Mutational analysis of a nanobody designed against a Kurthia protein

The starting nanobody covered a largely helical surface, rich in valine, leucine and methionine and dotted with serines, on the general stress protein 17M-like domain-containing protein from Kurthia. All structures and binding outcomes were predictions, with no experimental measurements behind them.

Target sequence: MMNYFVVENAVRLKNQVDLLLKEGFERDQIYVFSRYEDRADDIAKALHISQVGVAEQGVMNSVKNLFTSRESELRTQLMSLGVTDEQANALDVHLDAGKLVVVATK

Starting binder sequence: QVQLQESGGGLVQPGGSLRLSCAASGSISGPNMRGWYRQAPGKQREPVAISINENYAKYAEPVKGRFTISRDNAQNKVYLQMNSLKPEDTAVYYCWLFLISRREESWGQGTQVTVSS

Structure prediction before any mutation:
Amino acid sequence: MMNYFVVENAVRLKNQVDLLLKEGFERDQIYVFSRYEDRADDIAKALHISQVGVAEQGVMNSVKNLFTSRESELRTQLMSLGVTDEQANALDVHLDAGKLVVVATK
Amino acid sequence: QVQLQESGGGLVQPGGSLRLSCAASGSISGPNMRGWYRQAPGKQREPVAISINENYAKYAEPVKGRFTISRDNAQNKVYLQMNSLKPEDTAVYYCWLFLISRREESWGQGTQVTVSS
């Protein structure tokens, strides 16, 4: 199943990841999102968790031709993991505010 | 491994319509994207329509408003409704599936669509 969480910072994100691991999620089933790609990259590397398209860079790059912005890319990535239109709209507000989003899905 | 089989291609006059169908065999579980790519002679294969999930799809600019992708999860099928077809839509169309958690990509064999007077 898919779960998503909004967290204020990387410390809270690490705590959430630890909880998800205890619930039986694997690290490659936990995805991090930030408005800033470099920030999301740094966190994913530090915690050994995933981003949509990191391992599938070529596949997501061919889909990227359909995007016009980072906002559209983030929305597409979130929705690919099962986030609904309404949820993506709400999460976008948090991402714009500088918060982090974690999605866990099996 | 999921196997994909396209149907519905053919010859059609400009302004006509076709509906492509893609049947998937095998187990599909977890988050997945499905879609259609096309390849015209002398060009690179390009995405046409990608169903990101059941309720959200993205389209290449030249086909927006003319093409619609849809899923039938119960029958494990994906469709591409192609309206107002133009000669420049002539290409081999490939069904595509990406299993996000498994990082597995699958392609159909392709079906020819020819739009000609």
């Amino acid at each position: 199943m898919m779960n998503y969480f909004v967290v204020e910072n990387a410390v809270r994100l690490k705590n959430q990841v630890d909880l998800l691991l205890k619930e039986g999620f694997e690290r490659d089933q936990i995805y991090v999102f930030s408005r800033y790609e470099d920030r999301a990259d740094d966190i994913a590397k530090a915690l050994h968790i995933s981003q949509v398209g990191v391992a599938e860079q070529g596949v997501m790059n061919s889909v990227k031709n359909l995007f016009t912005s980072r906002e559209s890319e983030l929305r597409t990535q979130l929705m690919s993991l099962g986030v609904t239109d309404e949820q993506a709209n709400a999460l976008d507000v948090h991402l714009d505010a500088g918060k982090l989003v974690v999605v866990a899905t099996k | 491994q999921v196997q994909l089989q396209e149907s519905g291609g053919g010859l059609v006059q400009p302004g006509g319509s076709l509906r492509l169908s893609c049947a998937a065999s095998g187990s599909i579980s977890g988050p997945n994207m499905r879609g259609w790519y096309r390849q015209a002679p002398g060009k690179q294969r390009e995405p046409v329509a990608i169903s990101i999930n059941e309720n959200y799809a993205k389209y290449a600019e030249p086909v927006k408003g003319r093409f619609t992708i849809s899923r039938d999860n119960a029958q494990n099928k994906v469709y591409l409704q192609m309206n107002s077809l133009k000669p420049e839509d002539t290409a081999v169309y490939y069904c595509w599936l990406f299993l996000i958690s498994r990082r597995e990509e699958s392609w159909g064999q392709g079906t020819q669509v020819t739009v000609s007077s």

Residues were numbered sequentially along each chain, not by an antibody scheme. All mutations were in the binder.

1. W96I + I100S + R103H altered CDR3. Trp96 had rested on target Val59 and Val63, and Ile100 on target Ser80, while Arg103 had hydrogen-bonded to target Ser50 and formed a salt bridge with Glu56. The predicted effect, relative to the starting design, was to reduce binding. No reliable pose emerged, although the smaller side chains may have left hydrophobic surface uncovered.

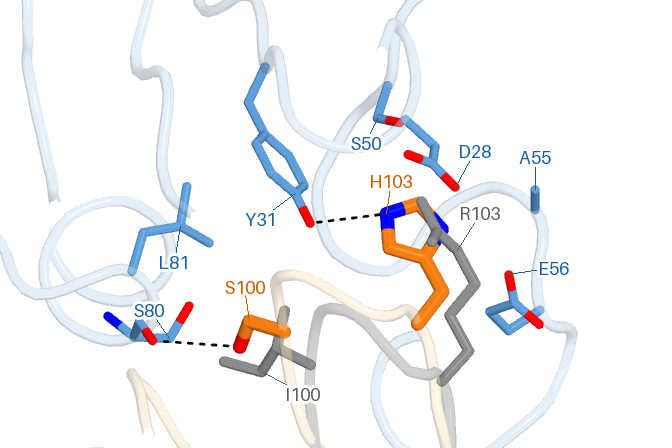
R103H and I100S near target Ser50, Glu56 and Ser80, with old side chains gray, new ones orange and target residues blue. Dashes in these pictures mark polar contacts in a single prediction; the description keeps to bonds found in a majority of the models.

2. N53D + Y56R + Y59N altered CDR2, where Asn53 had hydrogen-bonded to the backbone of target Met79, Tyr56 had lain against that methionine, and Tyr59 had grazed target Leu66. Recognition of the target was predicted to deteriorate. The mutant could not be placed with confidence, but charged groups plausibly made poor neighbours for the nonpolar methionine.

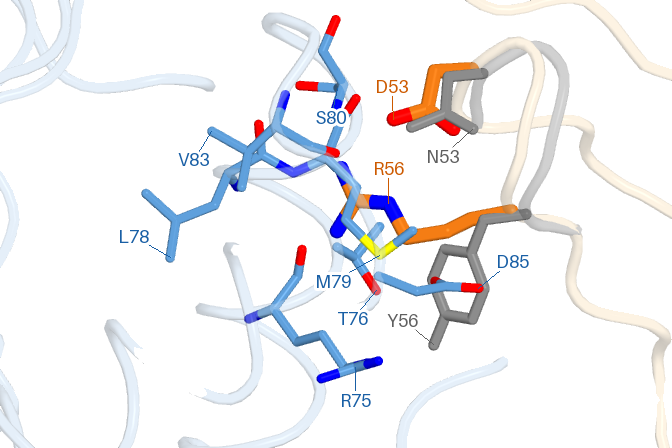
Y56R and N53D laid onto the earlier pose, near target Thr76, Met79 and Asp85.

3. I100D + S101D + R103Y replaced Ile100, beside target Ser80, Ser101, which had brushed target Tyr31 and Thr105, and Arg103, the partner of target Glu56. Judged against the starting design, the modelled hold was looser. The pose was uncertain. Adding acidic groups while removing a positive charge may have been unfavorable near target Asp28 and Glu56.

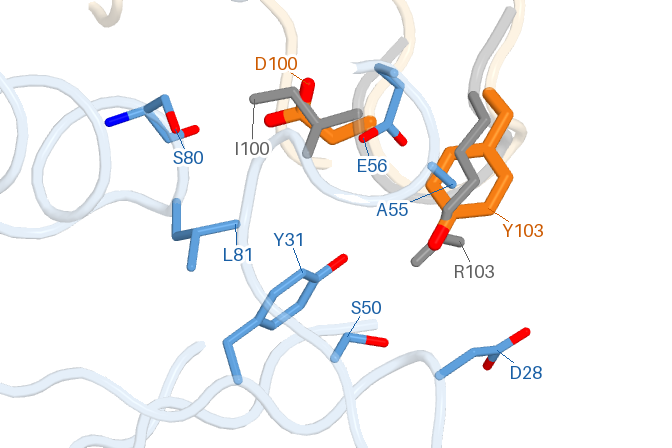
R103Y and I100D laid onto the earlier pose, near target Asp28, Glu56 and Ser80.

4. F98Y + I100P changed CDR3 residues that had touched target Val59 and Ser80, respectively. The computed effect was weaker binding than that of the starting design. No dependable contacts were available to explain it, though proline could have distorted the loop backbone.

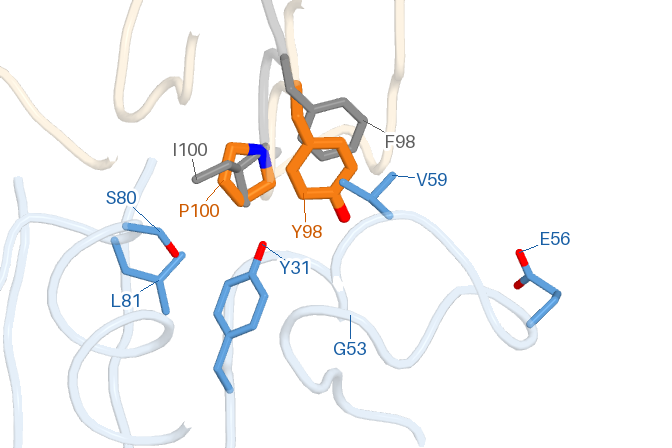
I100P and F98Y near target Tyr31, Val59 and Ser80.

5. M33N + S101H replaced CDR1 Met33, which had lain against target Met60 and Ser80, and CDR3 Ser101, which had scarcely reached target Tyr31 and Thr105. Predicted recognition improved greatly, and this mutant became the best design so far. Asn33 hydrogen-bonded to target Ser80. His101 nestled against target Gln29, Tyr31 and Thr105, hydrogen-bonding to Tyr31 and to the backbones of Asp28 and Thr105. Its polar ring probably filled a site that serine was too short to span, although the two mutations were not tested separately.

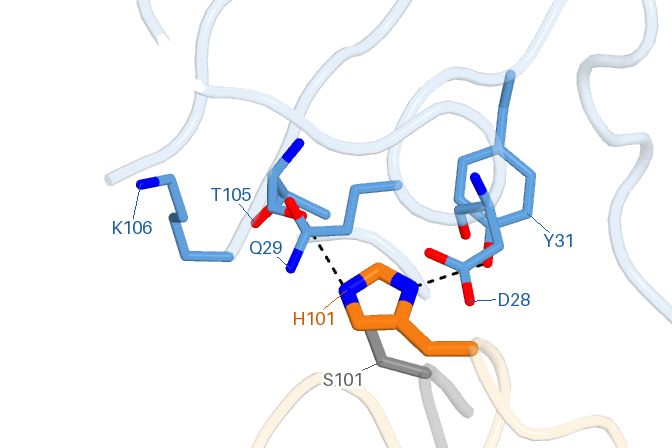
S101H among target Asp28, Gln29, Tyr31 and Thr105.

6. W96M + E105H changed CDR3 residues that had both touched target Val59, with Trp96 also reaching Val63. Against the best design so far, the predicted hold was neither firmer nor looser, and the mutations were not kept. Met96 made no persistent contact, while His105 leaned on target Met60. Either the tryptophan contributed little or the new contact offset its loss.

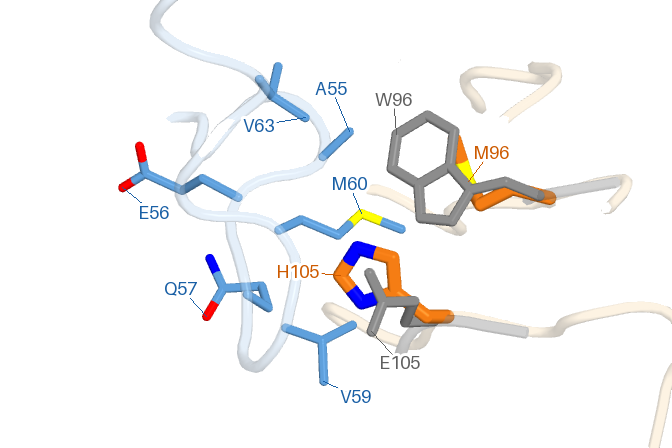
E105H and W96M near target Val59, Met60 and Val63.

7. K58I + R103N + E105Q spanned CDR2 and CDR3. Lys58 had lain across target Leu66 and Phe67 and hydrogen-bonded to Ser72. Arg103 by then contacted target Val54 and the Gln51 backbone, and Glu105 touched target Val59. The predicted effect was to improve binding, and all three mutations were carried forward. Ile58 kept the hydrophobic contacts, Asn103 formed a backbone hydrogen bond with target Gln57, and Gln105 stayed on Val59. Binder Ile100 gained target Val52, whereas binder Ile50 and Trp96 lost target Leu66 and Val63, respectively. Isoleucine may have suited the nonpolar patch better than charged lysine, but its share of the gain was unresolved.

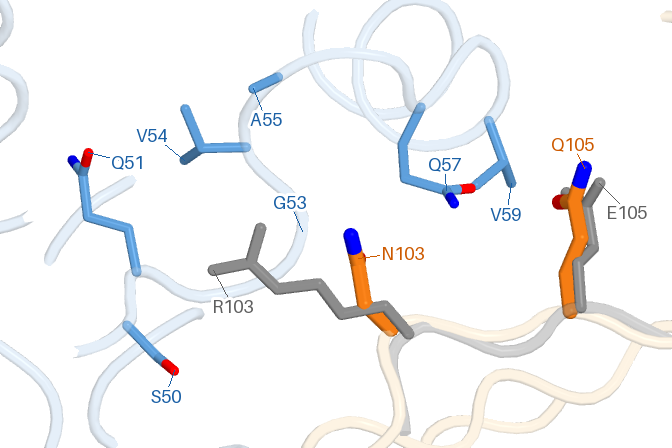
R103N and E105Q near target Gln51, Val54, Gln57 and Val59.

8. H101Y + N103D replaced the histidine bonded to target Asp28, Tyr31 and Thr105 and the asparagine bonded to target Gln57. Recognition was predicted to deteriorate sharply relative to mutant 7. No credible pose was found. Tyrosine was perhaps too large for the histidine site and unable to reproduce its hydrogen bonds.

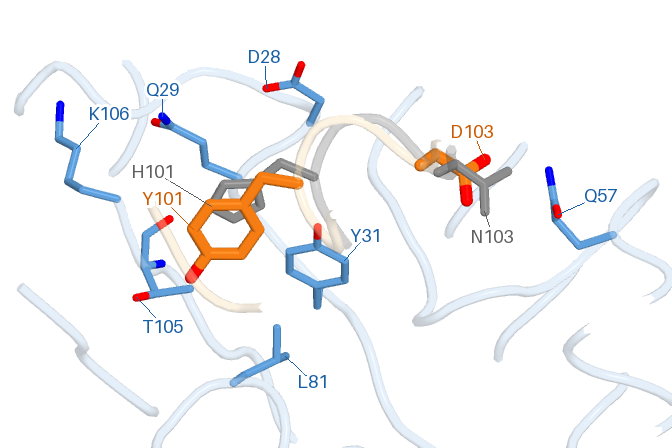
H101Y and N103D laid onto the earlier pose, near target Asp28, Tyr31, Gln57 and Thr105.

9. F98G + I100L changed Phe98, then resting on target Gly53, and Ile100, which had touched target Tyr31, Val52 and Ser80. The modelled hold was looser than that of the best design so far. Gly98 only grazed target Val59. Leu100 preserved a backbone hydrogen bond to target Tyr31 but shifted its packing from that residue to Leu81. Losing the aromatic ring and loosening the loop may have outweighed gains elsewhere, including a salt bridge from binder Arg102 to target Asp28.

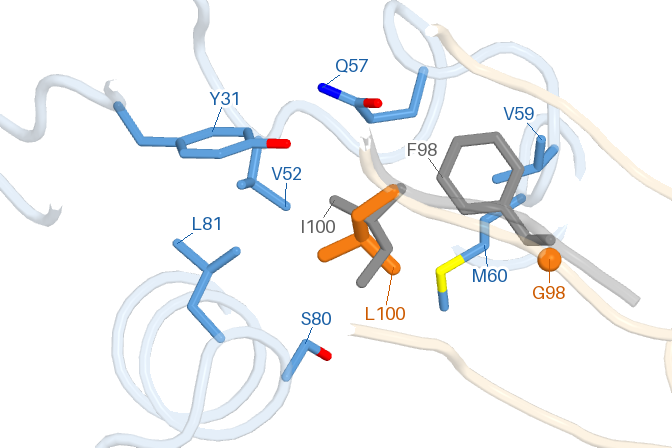
I100L and F98G near target Tyr31, Val52, Val59 and Leu81.

10. F98Y + H101P altered the ring lying on target Gly53 and the histidine seated among target Asp28, Gln29, Tyr31 and Thr105. The computed effect was a large reduction in binding. Tyr98 stayed on Gly53 and added a hydrogen bond to its backbone, but Pro101 made only glancing contact with Asp28 and Tyr31. Proline lacks both a polar side chain and a backbone NH, so the lost hydrogen bonds at position 101 were the likelier cause.

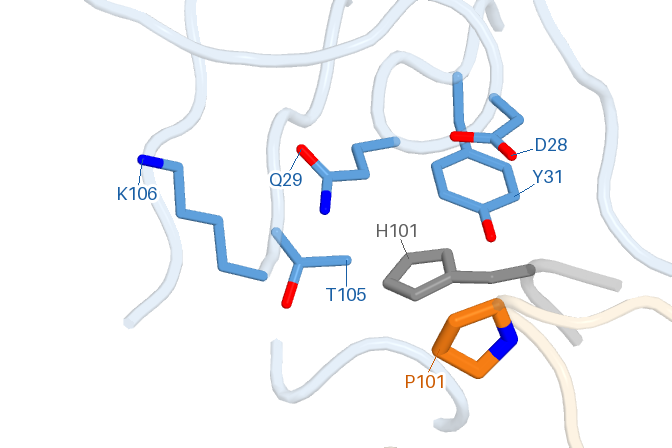
H101P near target Asp28, Gln29, Tyr31 and Thr105.

11. P31T + Y56N replaced CDR1 Pro31, which had sat against target Leu81 and Thr105, and CDR2 Tyr56, which had covered target Met79. Predicted recognition deteriorated markedly. Thr31 merely brushed target Ser80, and Asn56 hardly reached target Met79 and Asp85. Binder His101 also lost its contacts with target Asp28 and Gln29, suggesting that the replaced residues had helped to seat CDR3.

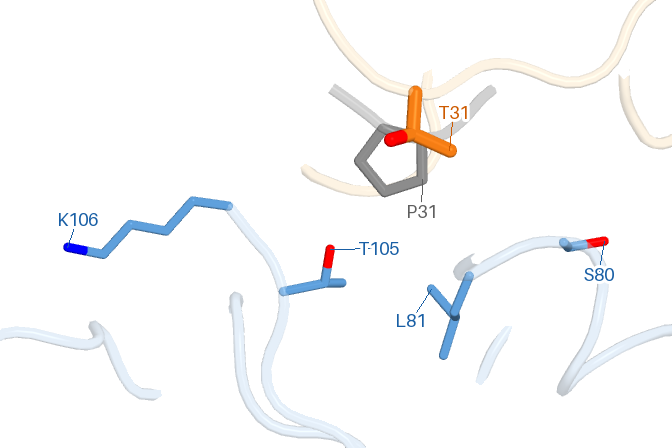
P31T near target Ser80, Leu81 and Thr105.

12. P31T + I100V changed the same proline together with Ile100, the neighbour of target Tyr31, Val52 and Ser80. Judged against the best design so far, the expected hold was far looser. The pose was unresolved, but sharing P31T with mutant 11 pointed to the proline, and the shorter valine may have added to the loss.

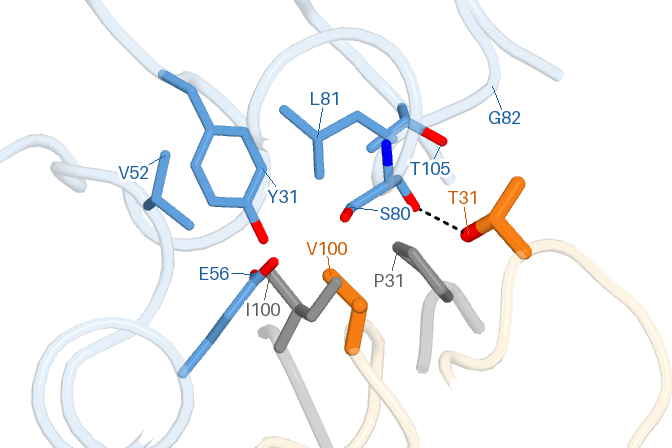
I100V and P31T near target Tyr31, Val52, Leu81 and Thr105.

13. P31S + F98I replaced the rings that had met target Leu81 and Thr105 (binder Pro31) and target Gly53 (binder Phe98). The predicted effect was to reduce binding severely. No trustworthy pose was obtained. Serine presumably supplied neither the rigidity nor the nonpolar surface of proline, and branched isoleucine may have fitted less well than a flat ring.

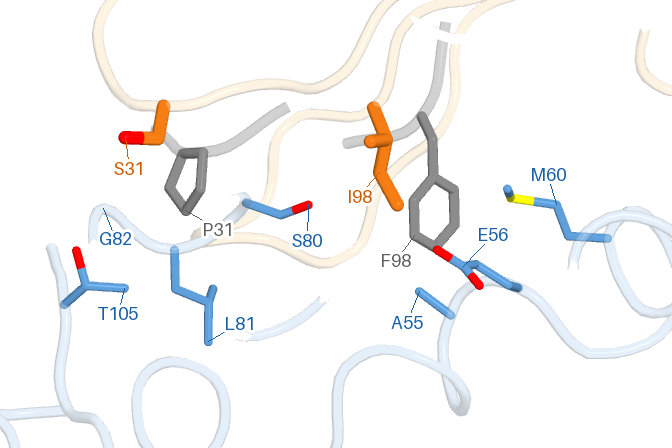
P31S and F98I near target Met60, Leu81 and Thr105.

14. H101L + N103L put leucines at the CDR3 positions that had hydrogen-bonded to target Asp28, Tyr31, Thr105 and Gln57. Recognition was computed to deteriorate greatly. The mutant had no well-defined pose, but a leucine side chain cannot form hydrogen bonds, so bulk alone was probably insufficient at position 101.

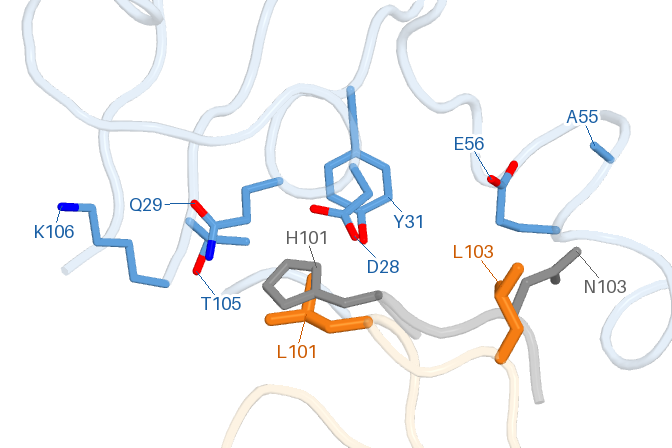
H101L and N103L near target Asp28, Tyr31, Glu56 and Thr105.

15. Y56L + N103S + Q105W changed residues that had contacted target Met79, Gln57 and Val59, respectively. The predicted hold was looser than that of the best design so far. Leu56 still lay on Met79, but Ser103 only skimmed target Ala55 and Trp105 found no stable partner. Binder Tyr37, Phe98 and Ile100 lost contact with target Ser62, Gly53 and Val52, respectively, possibly because the CDR3 mutations shifted the binder.

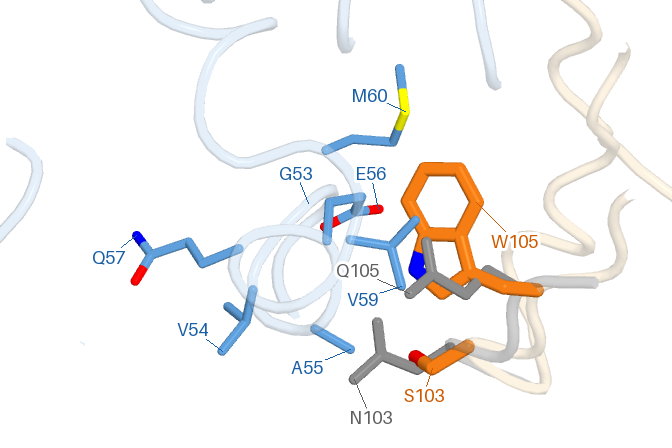
Q105W and N103S near target Ala55, Gln57 and Val59.

16. P31H + N33S + W96L replaced the proline on target Leu81 and Thr105, the asparagine bonded to target Ser80, and the tryptophan on target Val59. The modelled effect was much weaker binding. Leu96 still touched Val59, but neither His31 nor Ser33 held a lasting contact, and binder Phe98, Ile100 and His101 each lost an interaction. The CDR1 mutations therefore seemed the likelier cause.

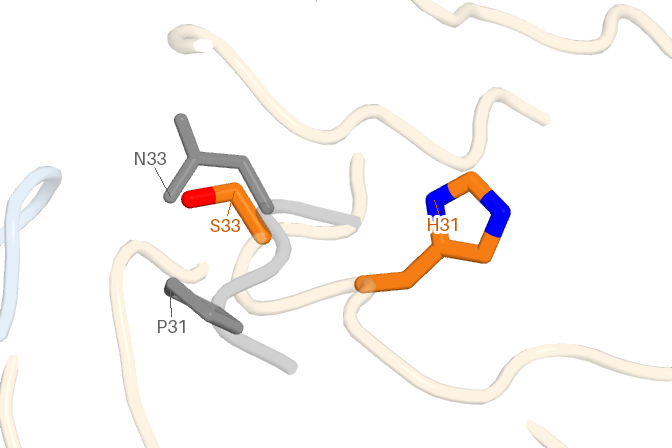
P31H and N33S, with the old binder laid onto the new pose.

The best design overall was mutant 7, carrying M33N + K58I + S101H + R103N + E105Q, and it was predicted to bind far better than the starting design.

Final binder sequence: QVQLQESGGGLVQPGGSLRLSCAASGSISGPNNRGWYRQAPGKQREPVAISINENYAIYAEPVKGRFTISRDNAQNKVYLQMNSLKPEDTAVYYCWLFLIHRNEQSWGQGTQVTVSS

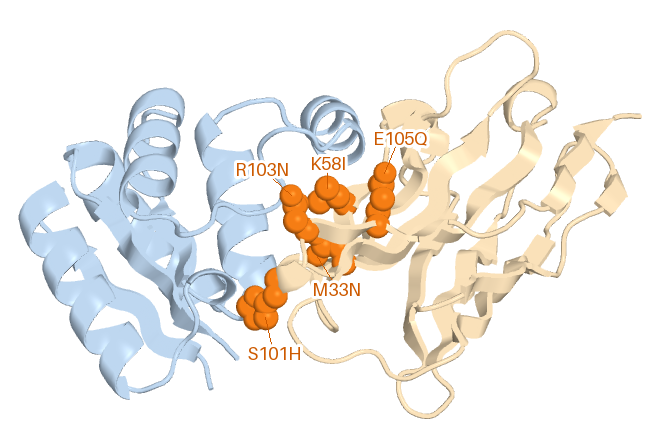
The final complex, with the target pale blue, the binder pale orange and side chains that differ from the start as orange spheres.

Because mutations always came in groups, the preferences at individual positions were inferred. The predictions favored histidine at binder position 101, hydrogen-bonding with target Asp28, Tyr31 and Thr105, and proline at position 31, against target Leu81 and Thr105. Around these they favored nonpolar or aromatic packing: binder Ile100 on target Tyr31 and Val52, Phe98 on target Gly53, Tyr56 on target Met79, and Ile58 on target Leu66 and Phe67. Neutral amides suited binder positions 33, 103 and 105, facing target Ser80, Gln57 and Val59, while position 96 appeared more tolerant. The changes to avoid, by these predictions, were replacing binder Pro31 or His101, adding acidic residues to the middle of CDR3, and putting small or polar side chains at positions 56, 98 and 100.